Designing a minibinder against the ribosomal protein bS18 alanine N-acetyltransferase

The chemical problem at this site was to cover greasy side chains and an exposed strand edge while accommodating the charged residues around them. The target was the bacterial [ribosomal protein bS18]-alanine N-acetyltransferase, and the binder had 65 residues. Nothing was measured in a lab; every structure and outcome was computed.

Target sequence: MIRRDMAEILCIEEESFEFPWADTDFTRCLRQRNCIGVVAEISGGVVGYMLYELHRTKVHILNFAVARTHRRLGIGTAMLTKLISKLSTQRRNRIVLEVRETNLPAQVFFRSLGFLATSVLRDFYQDTTEDAYLMHFLAEANEEQTPRRLAG

Starting binder: QYDFDEDDIADFARDFDENAERLPGDSVVLFRVYFPLDDGDWYVYDYYYDLDDRSGVAARRRRRV

This is the structural model for those sequences.
């Protein structure tokens, strides 16, 4: 359960984001029946996590991070590639998320996996006047025609 | 706004039911996936991924915790 990993998750959260989630934000998501949590471990230590919501036709990523010491090893790619493999044209056909307009590394990362920015959400983040980009991955176009991403 | 039931859980988790032994080594990542259930319990799935050859290893379903 994500609760047993919470201390390590909060440490990564605080090093990863200017405005990190608190314990209560994580536990609020875990109380929702449609909220799924993923924890990544190497050698018994937490190195990353992802929380997402299941909807009828989409998956909505709520939070996603990899520990600074383990970035660029493909851990984030592996989590998202597995999630992408769960999409289908007949059920959930897309993944969506919001990325701060100032978070260029995240924007580049998601674009490298085939996500596209489709909208701007004005004043989305209450702690600043910062906008968000709404980014989408569409399974229909990518599952049949997209080159393999394992050569990264 | 969203209906979520145990059929949704089963459909989404299907690929996590492969049995596998945990692989040792620095290049193998364990992904633990927590699916919430109605009464505050979780259904937990494990899967292993080898970062070096970028191939998935089979996942093992774990019992509720």
């Amino acid at each position: 359960m994500i609760r047993r990993d919470m201390a390590e998750i909060l440490c990564i959260e605080e090093e990863s984001f200017e405005f990190p989630w608190a314990d209560t934000d994580f536990t609020r998501c875990l109380r929702q029946r449609n909220c799924i949590g993923v924890v990544a471990e190497i050698s018994g230590g937490v190195v990353g996590y992802m929380l997402y919501e299941l909807h009828r036709t989409k998956v909505h990523i709520l939070n996603f991070a990899v520990a600074r010491t383990h970035r660029r090893l493909g851990i984030g790619t592996a989590m998202l590639t597995k999630l992408i493999s769960k999409l289908s044209t007949q059920r959930r056909n897309r993944i969506v998320l919001e990325v701060r307009e100032t978070n260029l590394p995240a924007q580049v990362f998601f674009r490298s996996l085939g996500f596209l920015a489709t909208s701007v959400l004005r004043d989305f983040y209450q702690d600043t006047t910062e906008d968000a980009y709404l980014m989408h991955f569409l399974a229909e176009a990518n599952e049949e025609q997209t080159p393999r991403r394992l050569a990264g | 706004q969203y209906d979520f039931d145990e059929d949704d859980i089963a459909d989404f988790a299907r690929d996590f039911d492969e049995n596998a032994e945990r692989l040792p080594g620095d290049s193998v990542v364990l992904f633990r996936v927590y699916f919430p259930l109605d009464d505050g319990d979780w259904y937990v799935y494990d899967y292993y991924y080898d970062l070096d050859d970028r191939s998935g290893v089979a996942a093992r379903r774990r019992r509720r915790v």

The binder's first strand paired with the target's strand from Gly37 to Glu41, with a helix and further strands alongside. Every mutation was made in the binder, on the running best, which began as the starting design.

Mutant 1. The phenylalanine 31 to leucine variant was predicted to bind about as well, and was not kept. On the first strand, the ring had touched the target's Val38, Ala40, Ile75, Ala78 and Met79. Leucine lost Val38 and Ile75, but apparently filled enough of this hydrophobic patch.

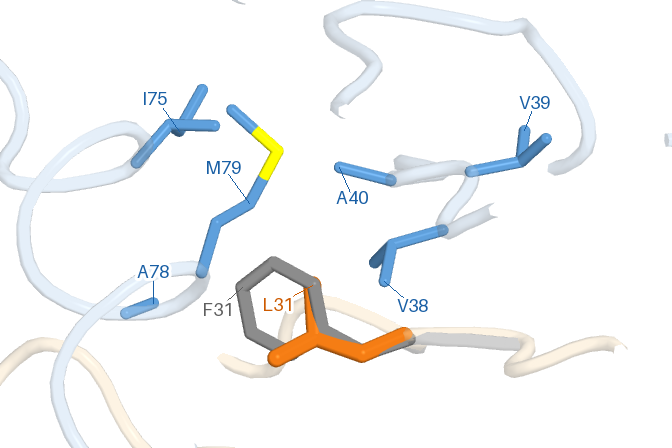
Phenylalanine 31 to leucine near the target's Val38, Ala40, Ile75 and Met79, with the old side chain gray, the new one orange and target residues blue. Only one of the repeated predictions is pictured each time, with dashes for its possible hydrogen bonds; the text follows the consensus of the predictions, so the two can differ.

Mutant 2. With phenylalanine 12 to alanine and phenylalanine 16 to isoleucine, the prediction fell below the running best. These helix and loop rings had covered the target's Tyr52, Leu54, Lys82 and Lys86. The mutant had no reliable placement, perhaps because too much nonpolar surface was gone.

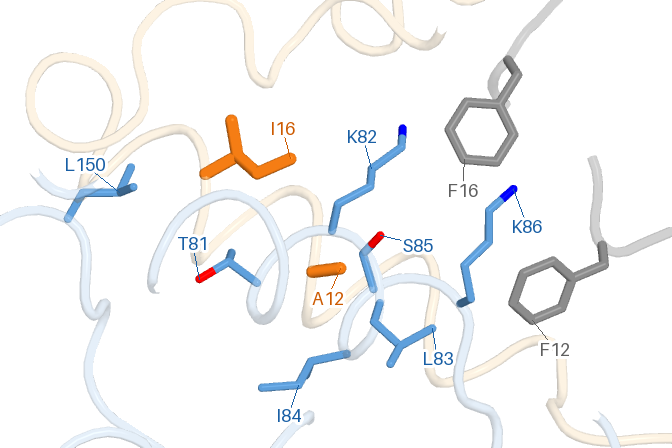
Phenylalanine 12 to alanine and phenylalanine 16 to isoleucine, laid onto the earlier pose, near the target's Lys82 and Lys86.

Mutant 3. As I read the prediction, alanine 13 to glutamine with proline 36 to leucine was a loss for binding. The helix alanine had no steady contact, while the strand proline had rested against the target's Arg33. The model could not settle on a pose, leaving the cause open.

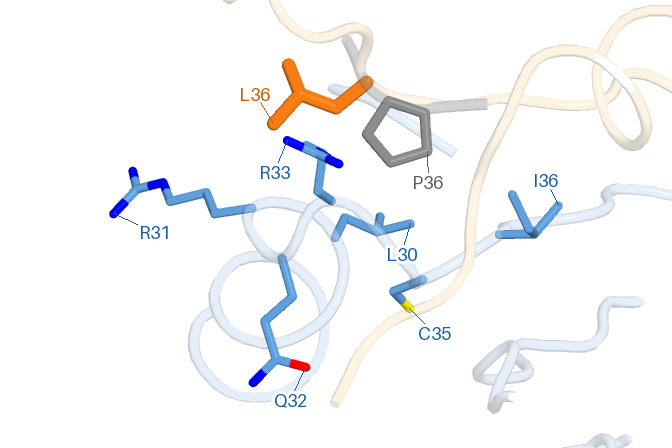
Proline 36 to leucine near the target's Arg33 and Ile36.

Mutant 4. For the binder carrying tyrosine 34 to threonine, proline 36 to lysine and leucine 51 to histidine, predicted association was disfavored. The tyrosine had touched the target's Met1 and Ile2 and hydrogen-bonded to Asp5; the loop leucine had covered Leu73, Gly74 and Ile75. No dependable pose emerged. Lost hydrophobic cover, or lysine near the target's Arg33, could have been responsible.

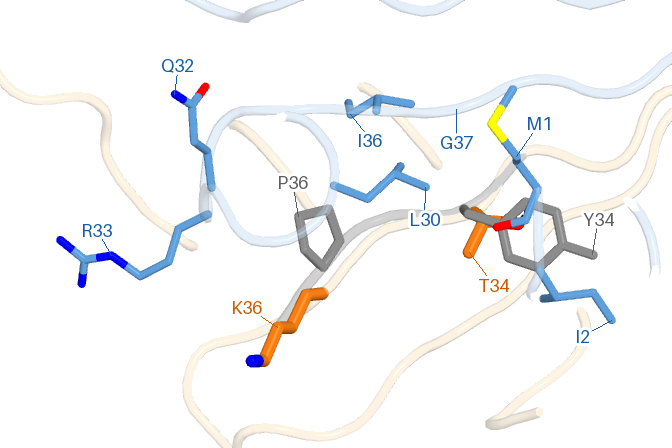
Tyrosine 34 to threonine and proline 36 to lysine near the target's Met1, Ile2 and Arg33.

Mutant 5. Arginine 14 to glutamate with valine 33 to glycine left the predicted hold looser, and the pose uncertain. The helix arginine had no steady partner, but the valine had met the target's Val38. Glycine removed that side chain and may have made the pairing strand too flexible.

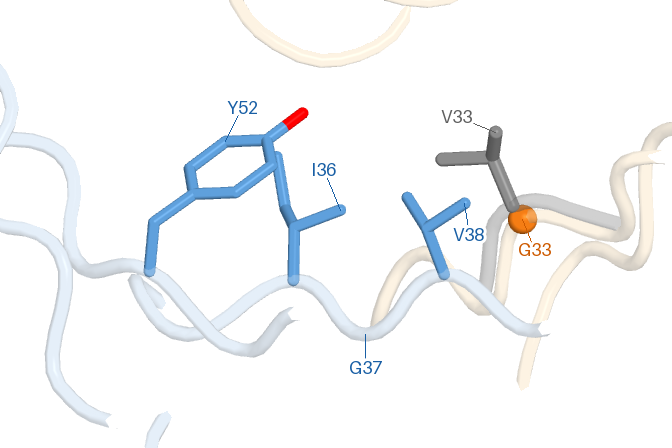
Valine 33 to glycine near the target's Val38.

Mutant 6. The leucine 30 to arginine variant was predicted to bind better, and became the running best. Leucine had lain against the target's Glu41, their backbones hydrogen-bonded. Arginine preserved both interactions and added a salt bridge, plausibly a better answer to an acidic neighbor.

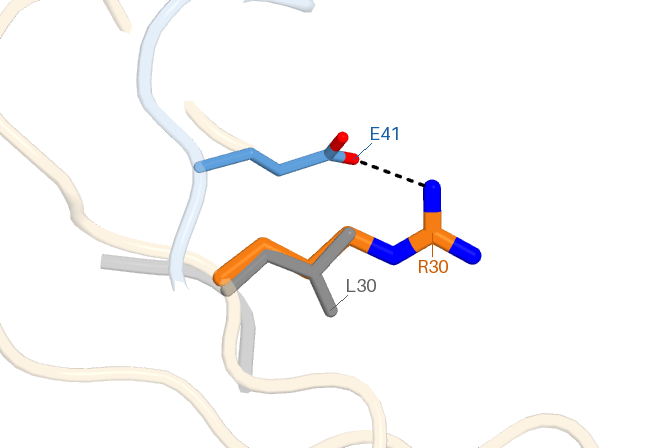
Leucine 30 to arginine beside the target's Glu41.

Mutant 7. Valine 29 to leucine with arginine 30 to lysine was placed below the running best by the calculation. Leucine still reached the target's Ile42 and Ile75 but lost Ala40. Lysine retained only the backbone bond to the target's Glu41, so positive charge alone did not secure the salt bridge. Either change could have hurt.

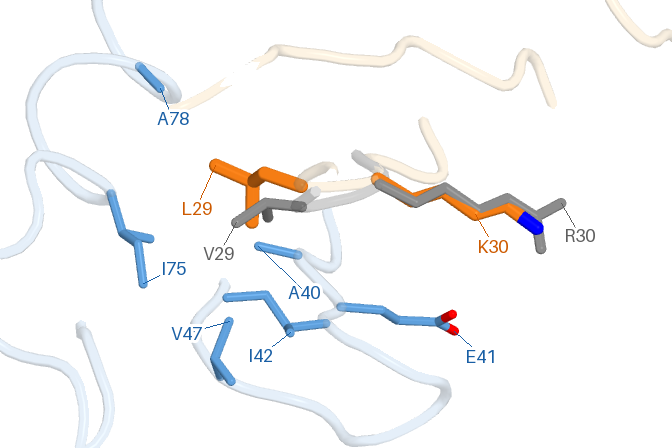
Valine 29 to leucine and arginine 30 to lysine near the target's Ala40, Glu41 and Ile42.

Mutant 8. To my eye, phenylalanine 12 to tryptophan with phenylalanine 16 to tryptophan was a predicted non-event, and it was not retained. The binder's Trp12 gained a hydrogen bond to the target's Tyr52 and reached Leu54, Val59, Leu83 and Arg92, while Trp16 added Lys86. The binder's Arg32 lost its salt bridges, possibly offsetting those gains.

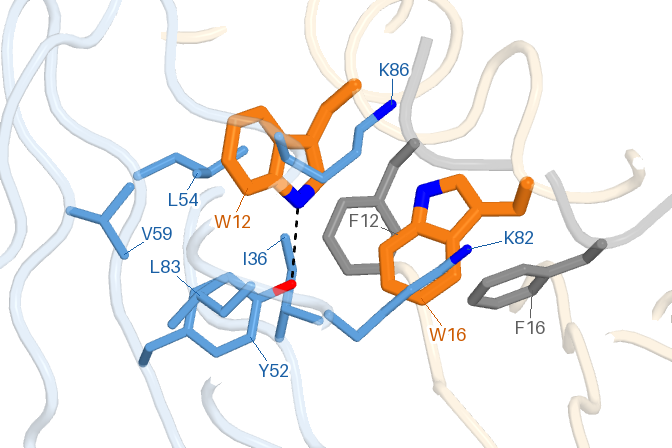
Phenylalanines 12 and 16 to tryptophan near the target's Tyr52, Leu54, Lys82 and Lys86.

Mutant 9. With phenylalanine 4 to valine, phenylalanine 12 to histidine and tryptophan 42 to aspartate, modelled association was less favorable. In the opening loop, valine touched the target's His55 instead of Leu54. Histidine kept the old ring's contacts and hydrogen-bonded to the target's Tyr52. On the second strand, aspartate lost tryptophan's contact with the target's Met1 and Leu30, a plausible but unisolated cost.

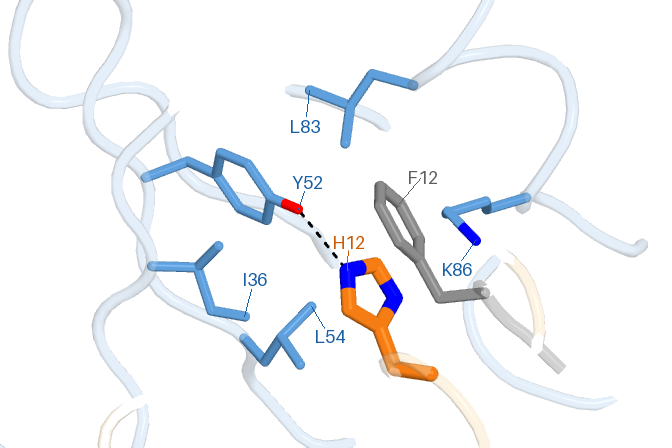
Phenylalanine 12 to histidine near the target's Tyr52, Leu54 and Lys86.

Mutant 10. Glycine 56 to isoleucine tightened the predicted hold and was carried forward. This third-strand position had made no steady contact, and now leaned on the target's Lys82. Isoleucine may have suited lysine's hydrocarbon stem, or stiffened the strand.

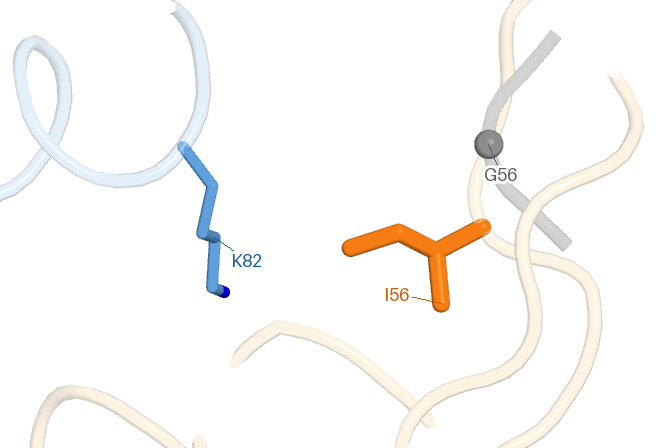
Glycine 56 to isoleucine beside the target's Lys82.

Mutant 11. The tyrosine 47 to valine variant was predicted to bind far worse. From the second strand, tyrosine had lain against the target's Lys82, whereas valine made no lasting contact. A broad ring seemed important for covering that lysine.

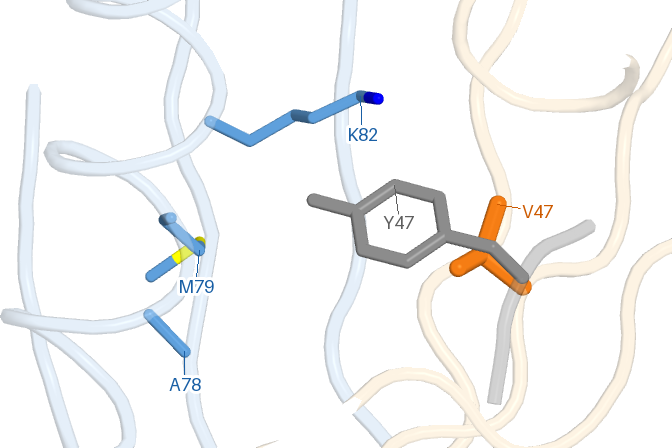
Tyrosine 47 to valine near the target's Ala78, Met79 and Lys82.

Mutant 12. Aspartate 3 to glutamate, phenylalanine 4 to valine and tryptophan 42 to arginine came out level with the running best in the model, and were set aside. Glutamate added a salt bridge to the target's Arg33. Valine kept the target's Ile36, added Asn34 and bonded backbone to backbone with Arg33. Arginine replaced glancing contacts with a hydrogen bond to the target's Leu30 backbone. These additions brought no evident advantage.

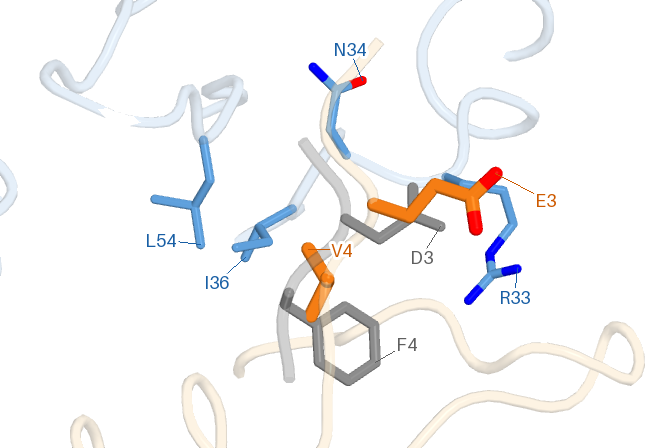
Phenylalanine 4 to valine and aspartate 3 to glutamate near the target's Arg33, Asn34 and Ile36.

Mutant 13. I took phenylalanine 4 to valine alone as neutral for predicted binding, and the running best stayed. The contact moved from the target's Ile36 to His55, suggesting an adaptable loop that did not need a ring.

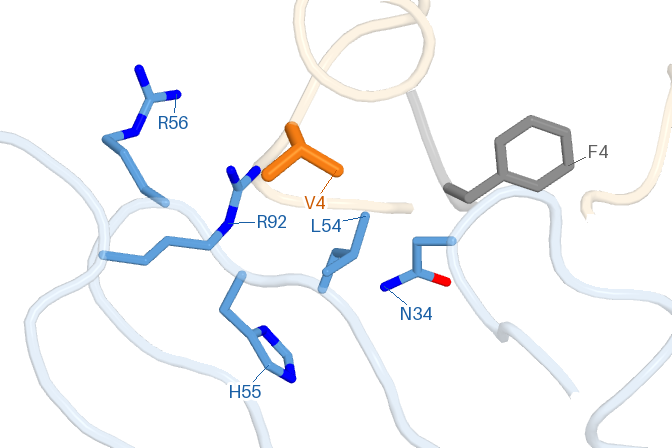
Phenylalanine 4 to valine, with the old binder laid onto the new pose, near the target's Asn34, Leu54 and His55.

Mutant 14. For the binder carrying tyrosine 49 to histidine, predicted association was strongly disfavored. Both rings touched the target's Ala78 from the second strand, so local contacts did not explain the drop. The smaller, more polar histidine may have covered it poorly, and the binder's helix contacts also shifted.

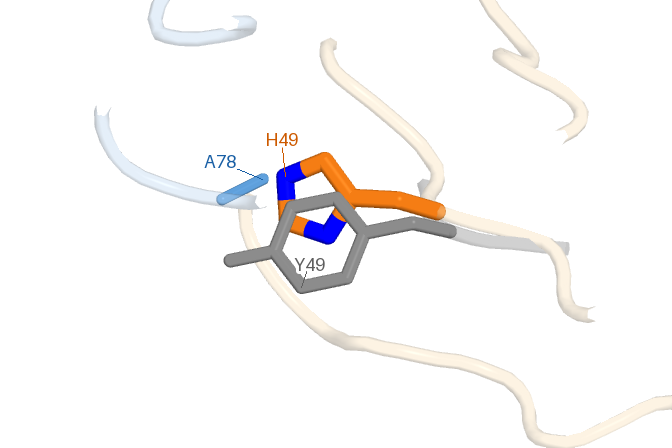
Tyrosine 49 to histidine beside the target's Ala78.

Mutant 15. Leucine 51 to methionine with isoleucine 56 to lysine loosened the computed hold. Methionine kept the target's Leu73 and Ile75 and added Ile42. Lysine lost isoleucine's contact with the target's Lys82, perhaps through like-charge repulsion, though it was not tested alone.

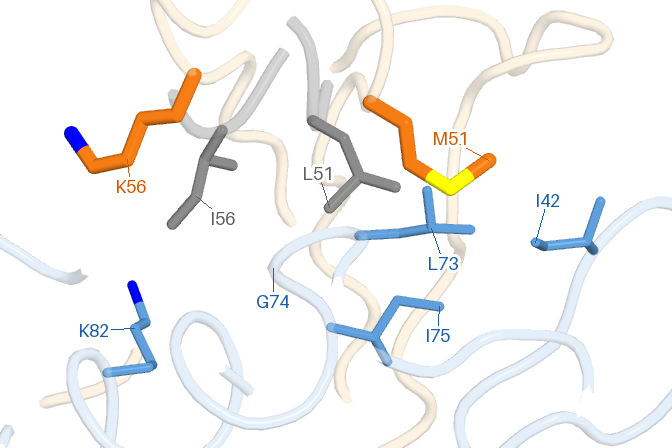
Leucine 51 to methionine and isoleucine 56 to lysine near the target's Leu73, Ile75 and Lys82.

Mutant 16. The variant with aspartate 3 to glutamate, phenylalanine 4 to valine and aspartate 26 to proline was expected to bind better, and all three were kept. Glutamate stayed against the target's Arg33, while valine hydrogen-bonded to that arginine through its backbone and touched Asn34 and Ile36. Proline, like aspartate, only grazed the target's Ile42 and Ser43. The first two mutations had also appeared in mutant 12, so proline may have helped by stiffening its loop, but nothing isolated it.

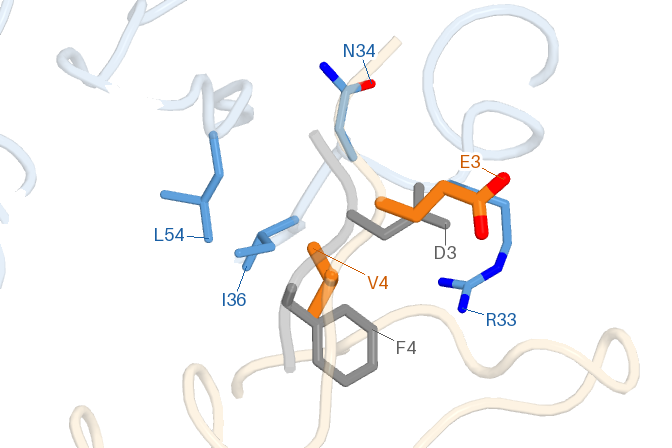
Phenylalanine 4 to valine and aspartate 3 to glutamate beside the target's Arg33, Asn34 and Ile36.

Mutant 17. Tryptophan 42 to arginine with tyrosine 43 to valine ranked above the running best in the prediction, and replaced it. Arginine gave up the target's Met1 but stayed against Leu30 and hydrogen-bonded to its backbone. Position 43 had no steady contact either way. The same bond had formed in mutant 12 without a net gain, so credit belonged to the pair.

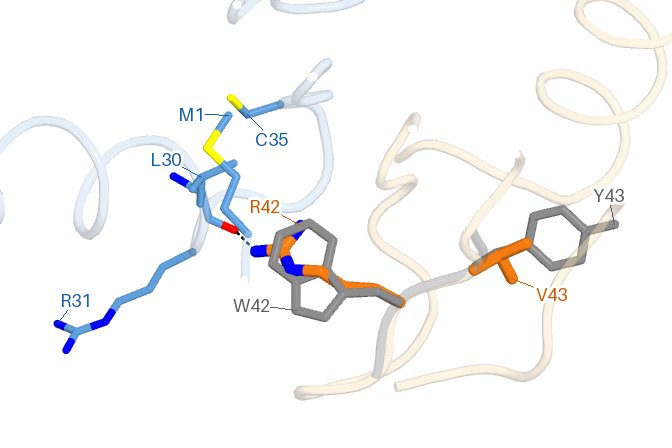
Tryptophan 42 to arginine and tyrosine 43 to valine near the target's Met1 and Leu30.

Mutant 18. On my reading, serine 27 to asparagine made little difference to predicted binding, and it was not adopted. Neither polar side chain engaged the target steadily from this loop.

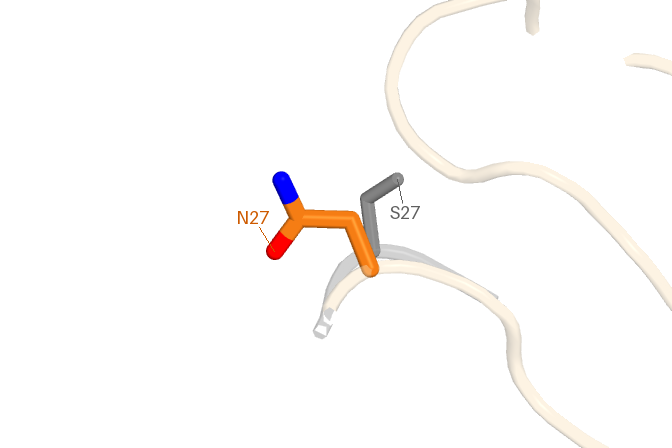
Serine 27 to asparagine, with no target residue close enough to be drawn.

The best design overall was mutant 17, carrying Glu3, Val4, Pro26, Arg30, Arg42, Val43 and Ile56. It was predicted to bind far better than the start, with a confidently modelled interface.

Final binder: QYEVDEDDIADFARDFDENAERLPGPSVVRFRVYFPLDDGDRVVYDYYYDLDDRSIVAARRRRRV

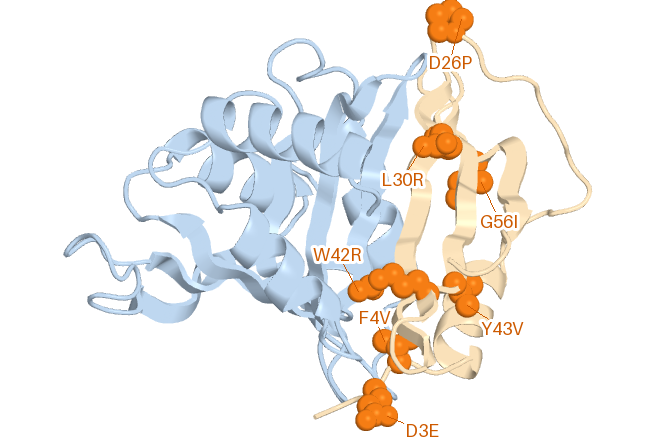
The final complex, with the target pale blue, the binder pale orange and side chains that differ from the start as orange spheres.

For this target, the predictions favored an intact pairing strand, with the binder's Arg30 answering the target's Glu41 and hydrophobic side chains at 29, 31 and 33 covering the patch around the target's Val38, Ala40 and Ile75. They most clearly favored the binder's Tyr47 and Tyr49, over the target's Lys82 and Ala78. Isoleucine at binder position 56 helped too, although its lysine contact did not persist in the final model. Binder positions 12 and 16 accepted larger rings without benefit, and 4 and 31 tolerated smaller hydrophobic residues. Glu3 and Val4 near the target's Arg33, and Arg42 at its Leu30 backbone, were favored only in combinations.

The predictions argued against valine at binder position 47 and histidine at 49. Less firmly, since these came with other mutations, they discouraged shrinking both rings at 12 and 16, replacing Pro36, and placing glycine at 33, aspartate at 42 or lysine at 30 or 56.